Mutational analysis of a nanobody against a Bacillales histidine phosphatase family protein

The starting design is a nanobody (VHH) modelled against a histidine phosphatase family protein from Bacillales. All structures and effects described here are computed predictions, unverified by measurement.

Target sequence: MDKIFLLRHGMRLDLEDETYWRHYARRPDDTPLSANGIKQALETAEFIKDEGIKHIFASPFFRTLQTANIIAEKLDLKVNIEYGFMEQLAEIWFSAFPEIITQEEAFEIFSNINKDYKSFVMPKFPENISKVDVFERVGKTLEHVFEHYDEPVLIVGHGASVWETTRNLWEKGRATEYPPEEYNQKMCALHKFTFQDGKWELVKSTTDHLSYIDTWS

Starting nanobody: QVQLVESGGGLVQPGGSLRLSCAASGFLSDRRVMGWYRQAPGKQRELVARFISGGRTDYADSVKGRFTISGDNAKNTVYLQMNSLKPEDTAVYYCNAQLYDYRRPTEVDDYWGQGTQVTVSS

Modelled complex:
Amino acid sequence: MDKIFLLRHGMRLDLEDETYWRHYARRPDDTPLSANGIKQALETAEFIKDEGIKHIFASPFFRTLQTANIIAEKLDLKVNIEYGFMEQLAEIWFSAFPEIITQEEAFEIFSNINKDYKSFVMPKFPENISKVDVFERVGKTLEHVFEHYDEPVLIVGHGASVWETTRNLWEKGRATEYPPEEYNQKMCALHKFTFQDGKWELVKSTTDHLSYIDTWS
Amino acid sequence: QVQLVESGGGLVQPGGSLRLSCAASGFLSDRRVMGWYRQAPGKQRELVARFISGGRTDYADSVKGRFTISGDNAKNTVYLQMNSLKPEDTAVYYCNAQLYDYRRPTEVDDYWGQGTQVTVSS
């Protein structure tokens, strides 16, 4: 494998319509995309449609599955639900392992879920705020991806999990180098890695494909 | 730099109500904890209520059922609705923001407002 894309999910409904979300949410920790977030996912799909992506992995949260499924529809691909790419499960963010959409619900709601894929990693709760636990689990998840997939992949995750996946890719073949400072942390930011001379190079970290840029990240 | 400005404090009779506002300016991360603390004369500052992403809230036992924290993300504003006020609620109320960086382990930027006085007296 010589090409990987990392994508943070699109803009969250709970940040744009917090009052509504607080009063009516069935699963408060499992916010869907806002209208802006859906637009960002559509724009991302158009932007990457010709990149030769053959496999999509997504965190099981509703917002990451929404983002991934919009792209999967455009690319005529399936989404592999992979718990190894979940957000950081620290106690400061969650009171318990978060209540999220079930796989059965995801199969009913989303058109492009791969029903034959079995998640490799199941994270535990709680995870350390230092992100060591996230770094280790996304690293194991990446090893599984590299062992079973040779074609370009897209990974749809969150702020912490996309960053720790970036660190895992960057640090392979590098002693103590920190990832580039140009890393874009915005929602629906796209990160393109290419494998060059025994190392993953971050060749693109961008929101240039987006018409809406969040003010939260 | 984040700046927090509290408003809405004042003098109120027991059983009355007040609504505190905290307007934030500057960059606010979506990975944040916003909250209200209070400090009565001669006492340590204590948590009153905090608001965490996903809609989770924590309240001090002494205010549960009487106080409600809420937010308006479009205005970068956090509110504390205080009902059934008691003389024991008399304190300076401080807004707090803790901002977490996805890229740095354990780093948190901690910001405080100047405080707003709440006095509950007959």

Numbering is sequential along each chain, not by an antibody scheme. The nanobody sits largely on target loops. Its CDR1 reaches target R8, R12, E87 and W216, while CDR2 lies against target E18, R22 and E91 to W93. CDR3 extends toward target S130, K131, W163 and Y183. Every mutation is in the nanobody, and each mutant is compared with the template, the best design so far.

1. G55N/R56L/Y102D alters G55, which grazes target R22; R56, which hydrogen-bonds to the backbone of target E91 and I92; and Y102, which contacts target R8, G159 and A160. The combination is predicted to disfavor binding strongly. No reliable pose emerges. Losing both the arginine's hydrogen bonds and the aromatic ring may be responsible, but their effects cannot be separated.

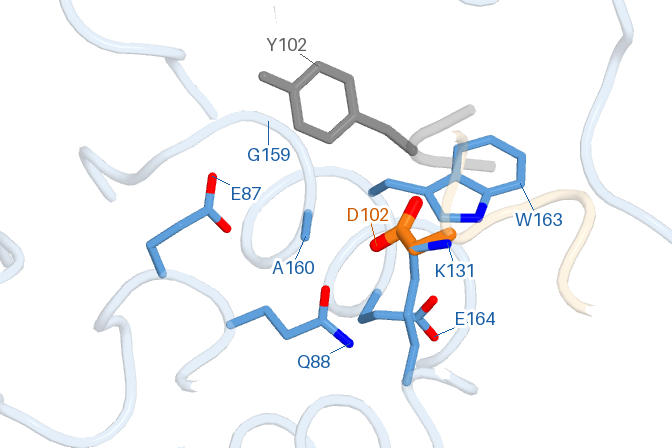
Y102D overlaid on the template pose near target E87, K131, G159 and W163, with the old side chain gray, the new one orange and target residues blue. Only one of the repeated predictions is pictured each time, with dashes for its possible hydrogen bonds; the discussion ignores those that don't recur across predictions.

2. T106D replaces a CDR3 threonine resting on target S130. The complex is predicted to form more readily, and this mutant becomes the template. D106 only brushes S130, while nanobody Y102 trades target R8 for W163 and Q185. The benefit may therefore come indirectly, through a reseated loop.

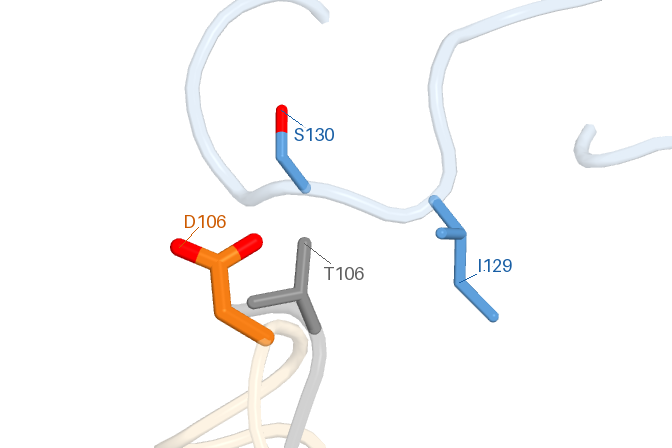
T106D beside target I129 and S130.

3. D30V/P105T changes CDR1's D30, salt-bridged to target R8 and R12, and CDR3's P105, which lies against target S130 and K131. Binding is expected to decrease relative to the template. Both new residues make only glancing contacts. Valine cannot pair with the arginines, and threonine may loosen a loop that proline restrains.

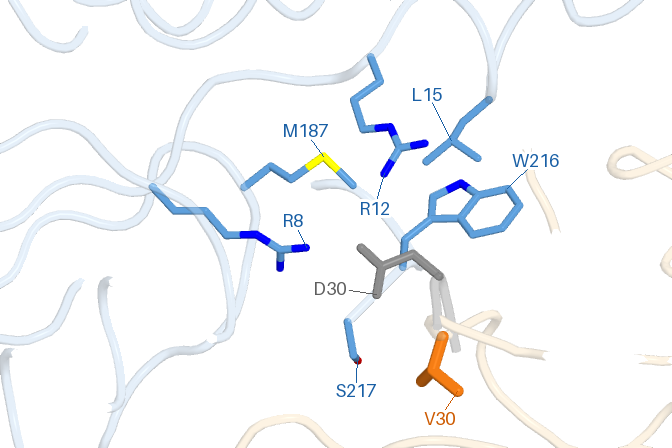
D30V with target R8, R12, M187 and W216.

4. P105N/D106S replaces the same proline and the aspartate that skims target S130. In the model, binding appears diminished. S106 settles against S130, but N105 is only loosely engaged, and nanobody D30 loses its backbone bond to target W216. A more flexible CDR3 is one possible cause.

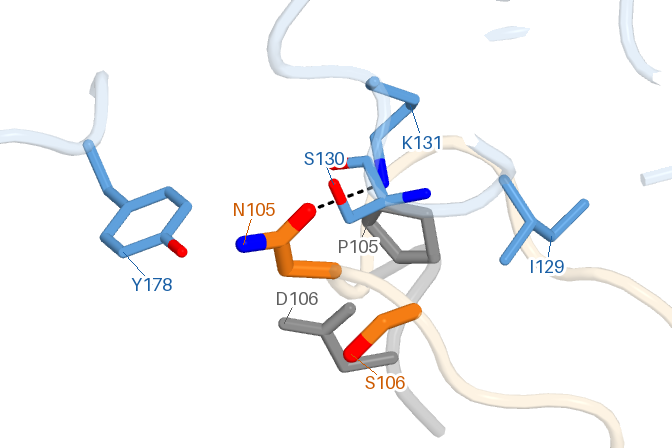
P105N/D106S near target S130, K131 and Y178.

5. R103S shortens a CDR3 arginine that lies against target W163 and Y183 and hydrogen-bonds to target Q185. Per the model, it probably impairs recognition severely. Serine still meets both rings, but the Q185 bond disappears and nanobody Y102 no longer packs against W163. This aromatic patch seems to need a longer side chain to cover it.

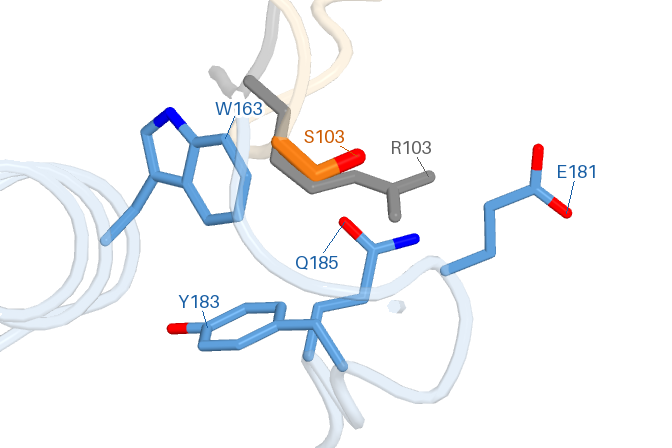
R103S with target W163, Y183 and Q185.

6. D30E/G55R lengthens the acid paired with target R8 and R12 and replaces a CDR2 glycine that grazes target E18. Introducing the pair is predicted to raise binding, and both mutations enter the template. E30 keeps the R8 salt bridge, loses R12, and packs against target L15 and W216. R55 pairs with target D29 and bonds to the backbone of target W93, despite nearing the positive R12. These added contacts plausibly help, although neither mutation is tested alone.

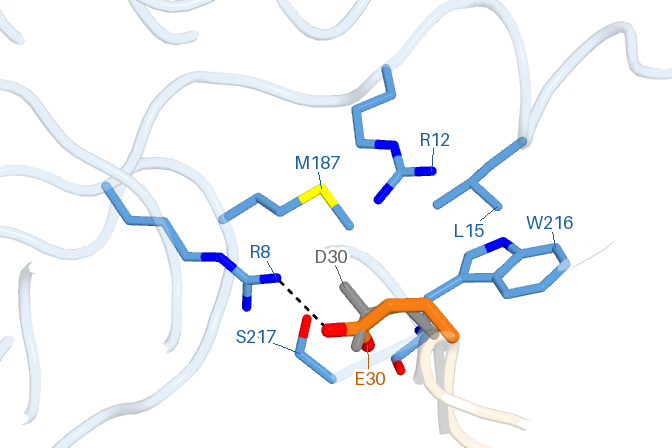
D30E with target R8, R12, L15 and W216.

7. R50L/Y100M changes CDR2's R50, in marginal contact with target I92, and CDR3's Y100, packed against target W93 and I129. Applied to the template, it is predicted to disfavor binding sharply. L50 has no persistent partner, M100 meets I92 and W93 but not I129, and nanobody E30 loses its backbone bond to target W216. A flexible methionine may fill this hydrophobic surface less well than a ring, though R50L could also contribute.

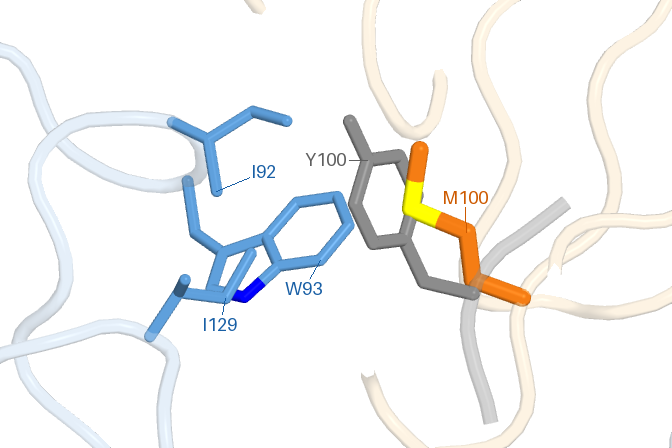
Y100M with target I92, W93 and I129.

8. E30V/R31Y/I52P replaces E30, paired with target R8; R31, which bonds to target Q88 and lies on W93; and I52, also on W93. The modelled complex forms far less readily. No dependable pose is found. Two charged contacts may be lost at once, and proline may distort CDR2.

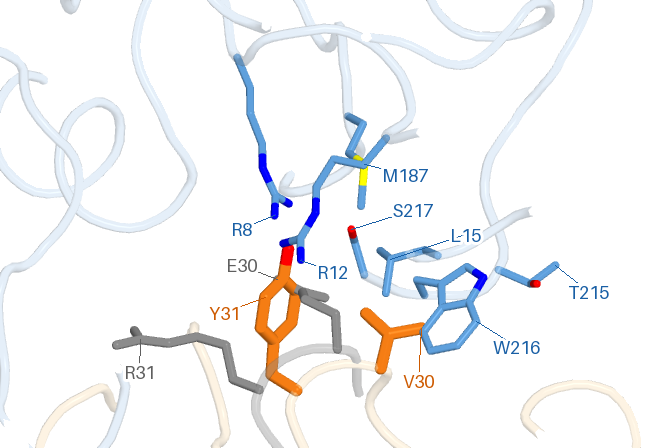
E30V/R31Y overlaid on the template pose near target R8, R12 and W216.

9. S29R/M34L/R103M alters two CDR1 residues, S29 grazing target W216 and M34 lacking a regular partner, along with the arginine on target W163, Y183 and Q185. Binding is expected to increase, and all three mutations are carried forward. R29 and L34 add no substantial contact, whereas M103 packs against all three of the arginine's partners. Nanobody R55 also gains a salt bridge to target D14, and nanobody F27 shifts onto target T215. Read alongside R103S, this suggests that length matters more than charge at 103, although methionine's own contribution is not isolated.

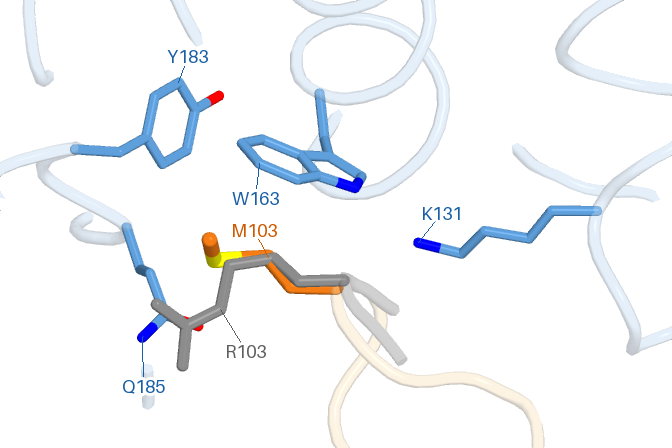
R103M with target W163, Y183 and Q185.

10. E30A/R31L/R32W removes three CDR1 charges: E30 pairs with target R8, R31 engages target E87, Q88 and W93, and R32 lies on target W216. Predicted binding appears greatly diminished. A30 rests on W216, L31 scarcely reaches it, and W32 moves to target L15 and W93. Nanobody R55 also loses both salt bridges. Hydrophobic contact seems a poor substitute for this charged network.

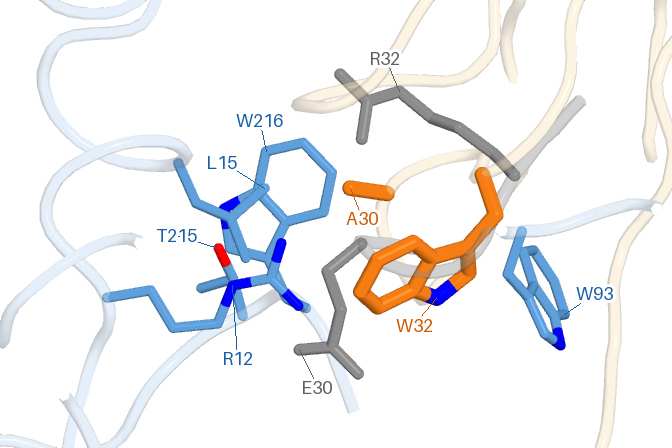
E30A/R32W near target L15, W93 and W216, with the template overlaid on the mutant pose.

11. R55W/Y102K replaces the arginine bridging target D14 and D29 and the tyrosine nestled among target R8, G159, A160, W163 and Q185. Per the model, recognition is probably much impaired. W55 packs against target P28 but cannot pair with the acids. K102 reaches target E87, yet loses most of the ring's packing and approaches the positive R8 and R12. Either change could be costly.

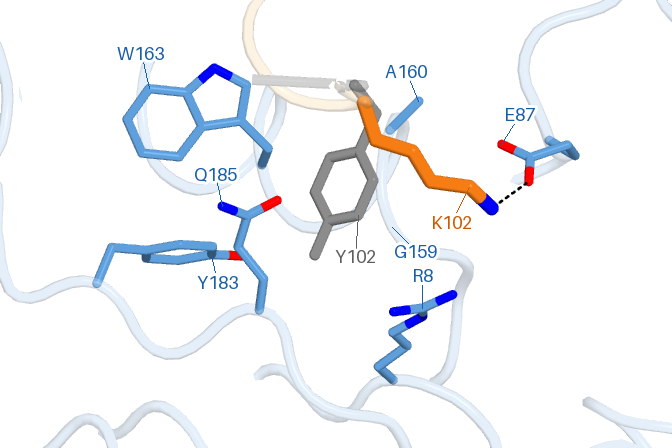
Y102K with target R8, E87, G159 and W163.

12. L28P/R32K/S53N changes CDR1's L28, which skims target T215 and W216; R32, on W216; and CDR2's S53, which grazes target W93. Introducing it is predicted to lower binding substantially. P28 in the nanobody remains peripheral, K32 leaves W216, and N53 packs against W93. Nanobody F27 and N73 lose packing against target T215 and W216, respectively, so CDR1 may sit less well against the target's C-terminus.

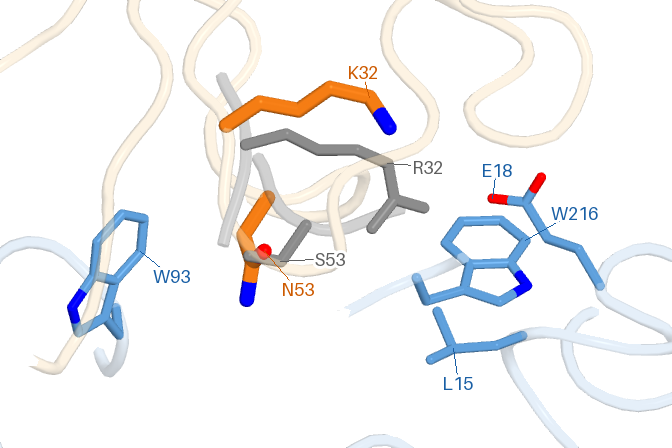
R32K/S53N near target L15, E18, W93 and W216.

13. R55D reverses the charge that pairs with target D14 and D29. On its own, it is predicted to disfavor binding. Both salt bridges vanish and D55 lies near D29, with no notable change elsewhere. The two acids apparently matter more here than the neighboring target R12.

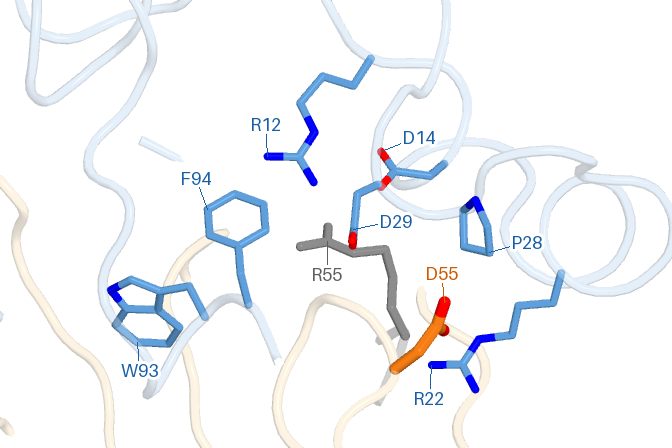
R55D with target R12, D14 and D29.

14. P105S/D106Q replaces the proline on target S130 and K131 and the aspartate at the edge of S130. The complex is predicted to form less readily. S105 hydrogen-bonds to both target residues and Q106 packs against S130, so the contacts do not explain the decline. Lost loop rigidity is again possible.

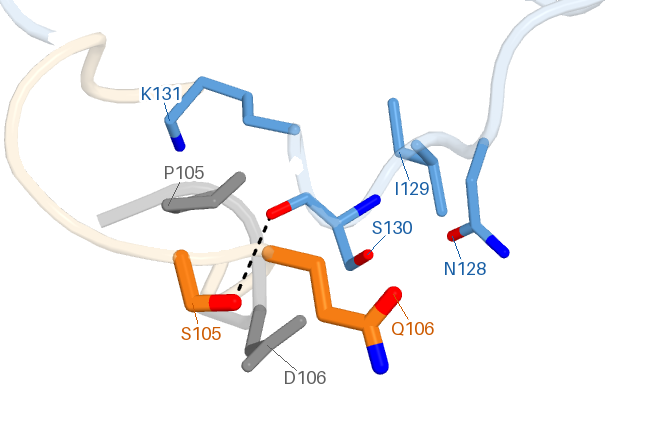
P105S/D106Q with target I129, S130 and K131.

15. L28M/R32N alters the leucine skimming target T215 and W216 and the arginine resting on W216. Binding is expected to decrease relative to the template. M28 makes the same light contacts, while N32 leaves W216 and only brushes target W93. Losing arginine's long, flat contact with the indole ring is the likelier cause.

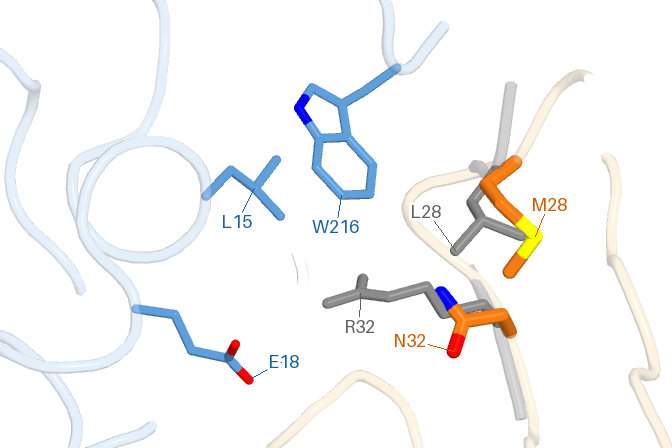
L28M/R32N near target L15, E18 and W216.

16. L28Y/R32Y/R55L changes those two CDR1 residues again, together with the arginine paired to target D14 and D29. Modelled binding appears markedly diminished. All three replacements touch the target only lightly, with Y32 off W216 and L55 unable to form salt bridges. The two arginine losses probably compound each other.

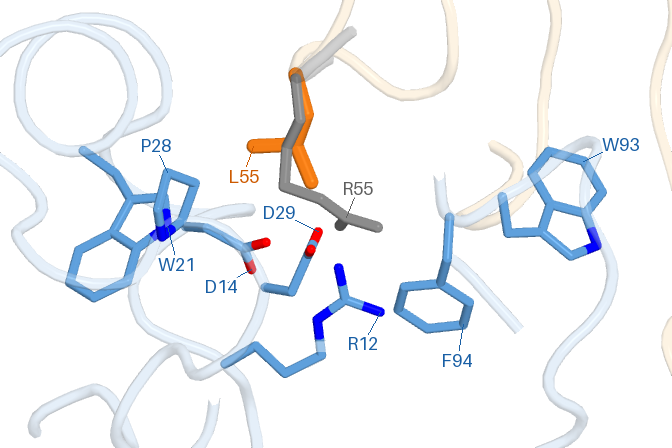
R55L with target D14, W21, P28 and D29.

17. R32F/F51Y replaces the arginine on target W216 and a CDR2 phenylalanine that grazes target E18 and R22. Per the model, it probably impairs recognition. Y51 gains a hydrogen bond to E18, but F32 leaves W216, and nanobody R55 loses its bridge to target D14. The new bond apparently does not offset these losses.

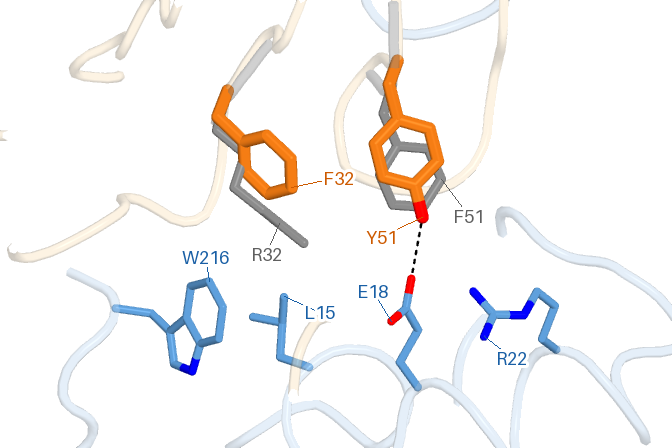
R32F/F51Y near target E18, R22 and W216.

The best design is mutant 9, which carries S29R/D30E/M34L/G55R/R103M/T106D. It is predicted to bind far better than the starting nanobody, with a confidently modelled interface.

Final nanobody: QVQLVESGGGLVQPGGSLRLSCAASGFLRERRVLGWYRQAPGKQRELVARFISGRRTDYADSVKGRFTISGDNAKNTVYLQMNSLKPEDTAVYYCNAQLYDYMRPDEVDDYWGQGTQVTVSS

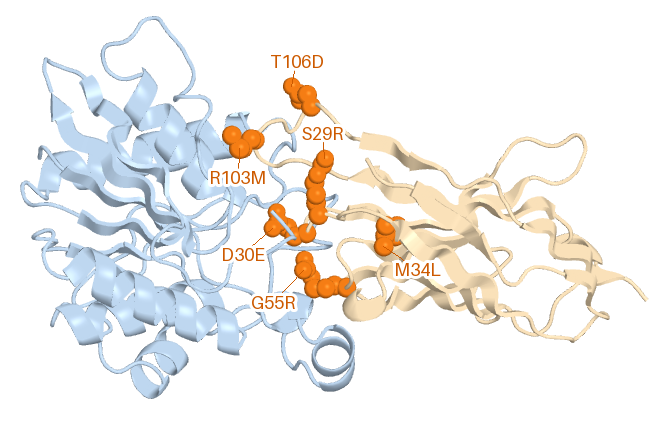
The final complex, with the target pale blue, the nanobody pale orange and side chains that differ from the start as orange spheres.

Against this target, the predictions favor matched charges in CDR1 and CDR2: an acid at nanobody position 30 for target R8, R31 for target E87 and Q88, and R55 for target D14 and D29. Nanobody R32 rests on target W216, and R56 holds the backbone of target E91 and I92. Hydrophobic packing comes from nanobody I52 and Y100 around target W93, Y102 beside target G159, A160 and W163, and a long side chain such as methionine at 103 across target W163 and Y183. Proline at 105 and aspartate at 106 are favored, possibly for loop shape.

The clearest changes to avoid, each tested alone, are an acid at 55 and a small serine at 103. Evidence from combined mutations also argues against hydrophobic replacements for the charged anchors, a charge at 102, and replacing R32 or P105.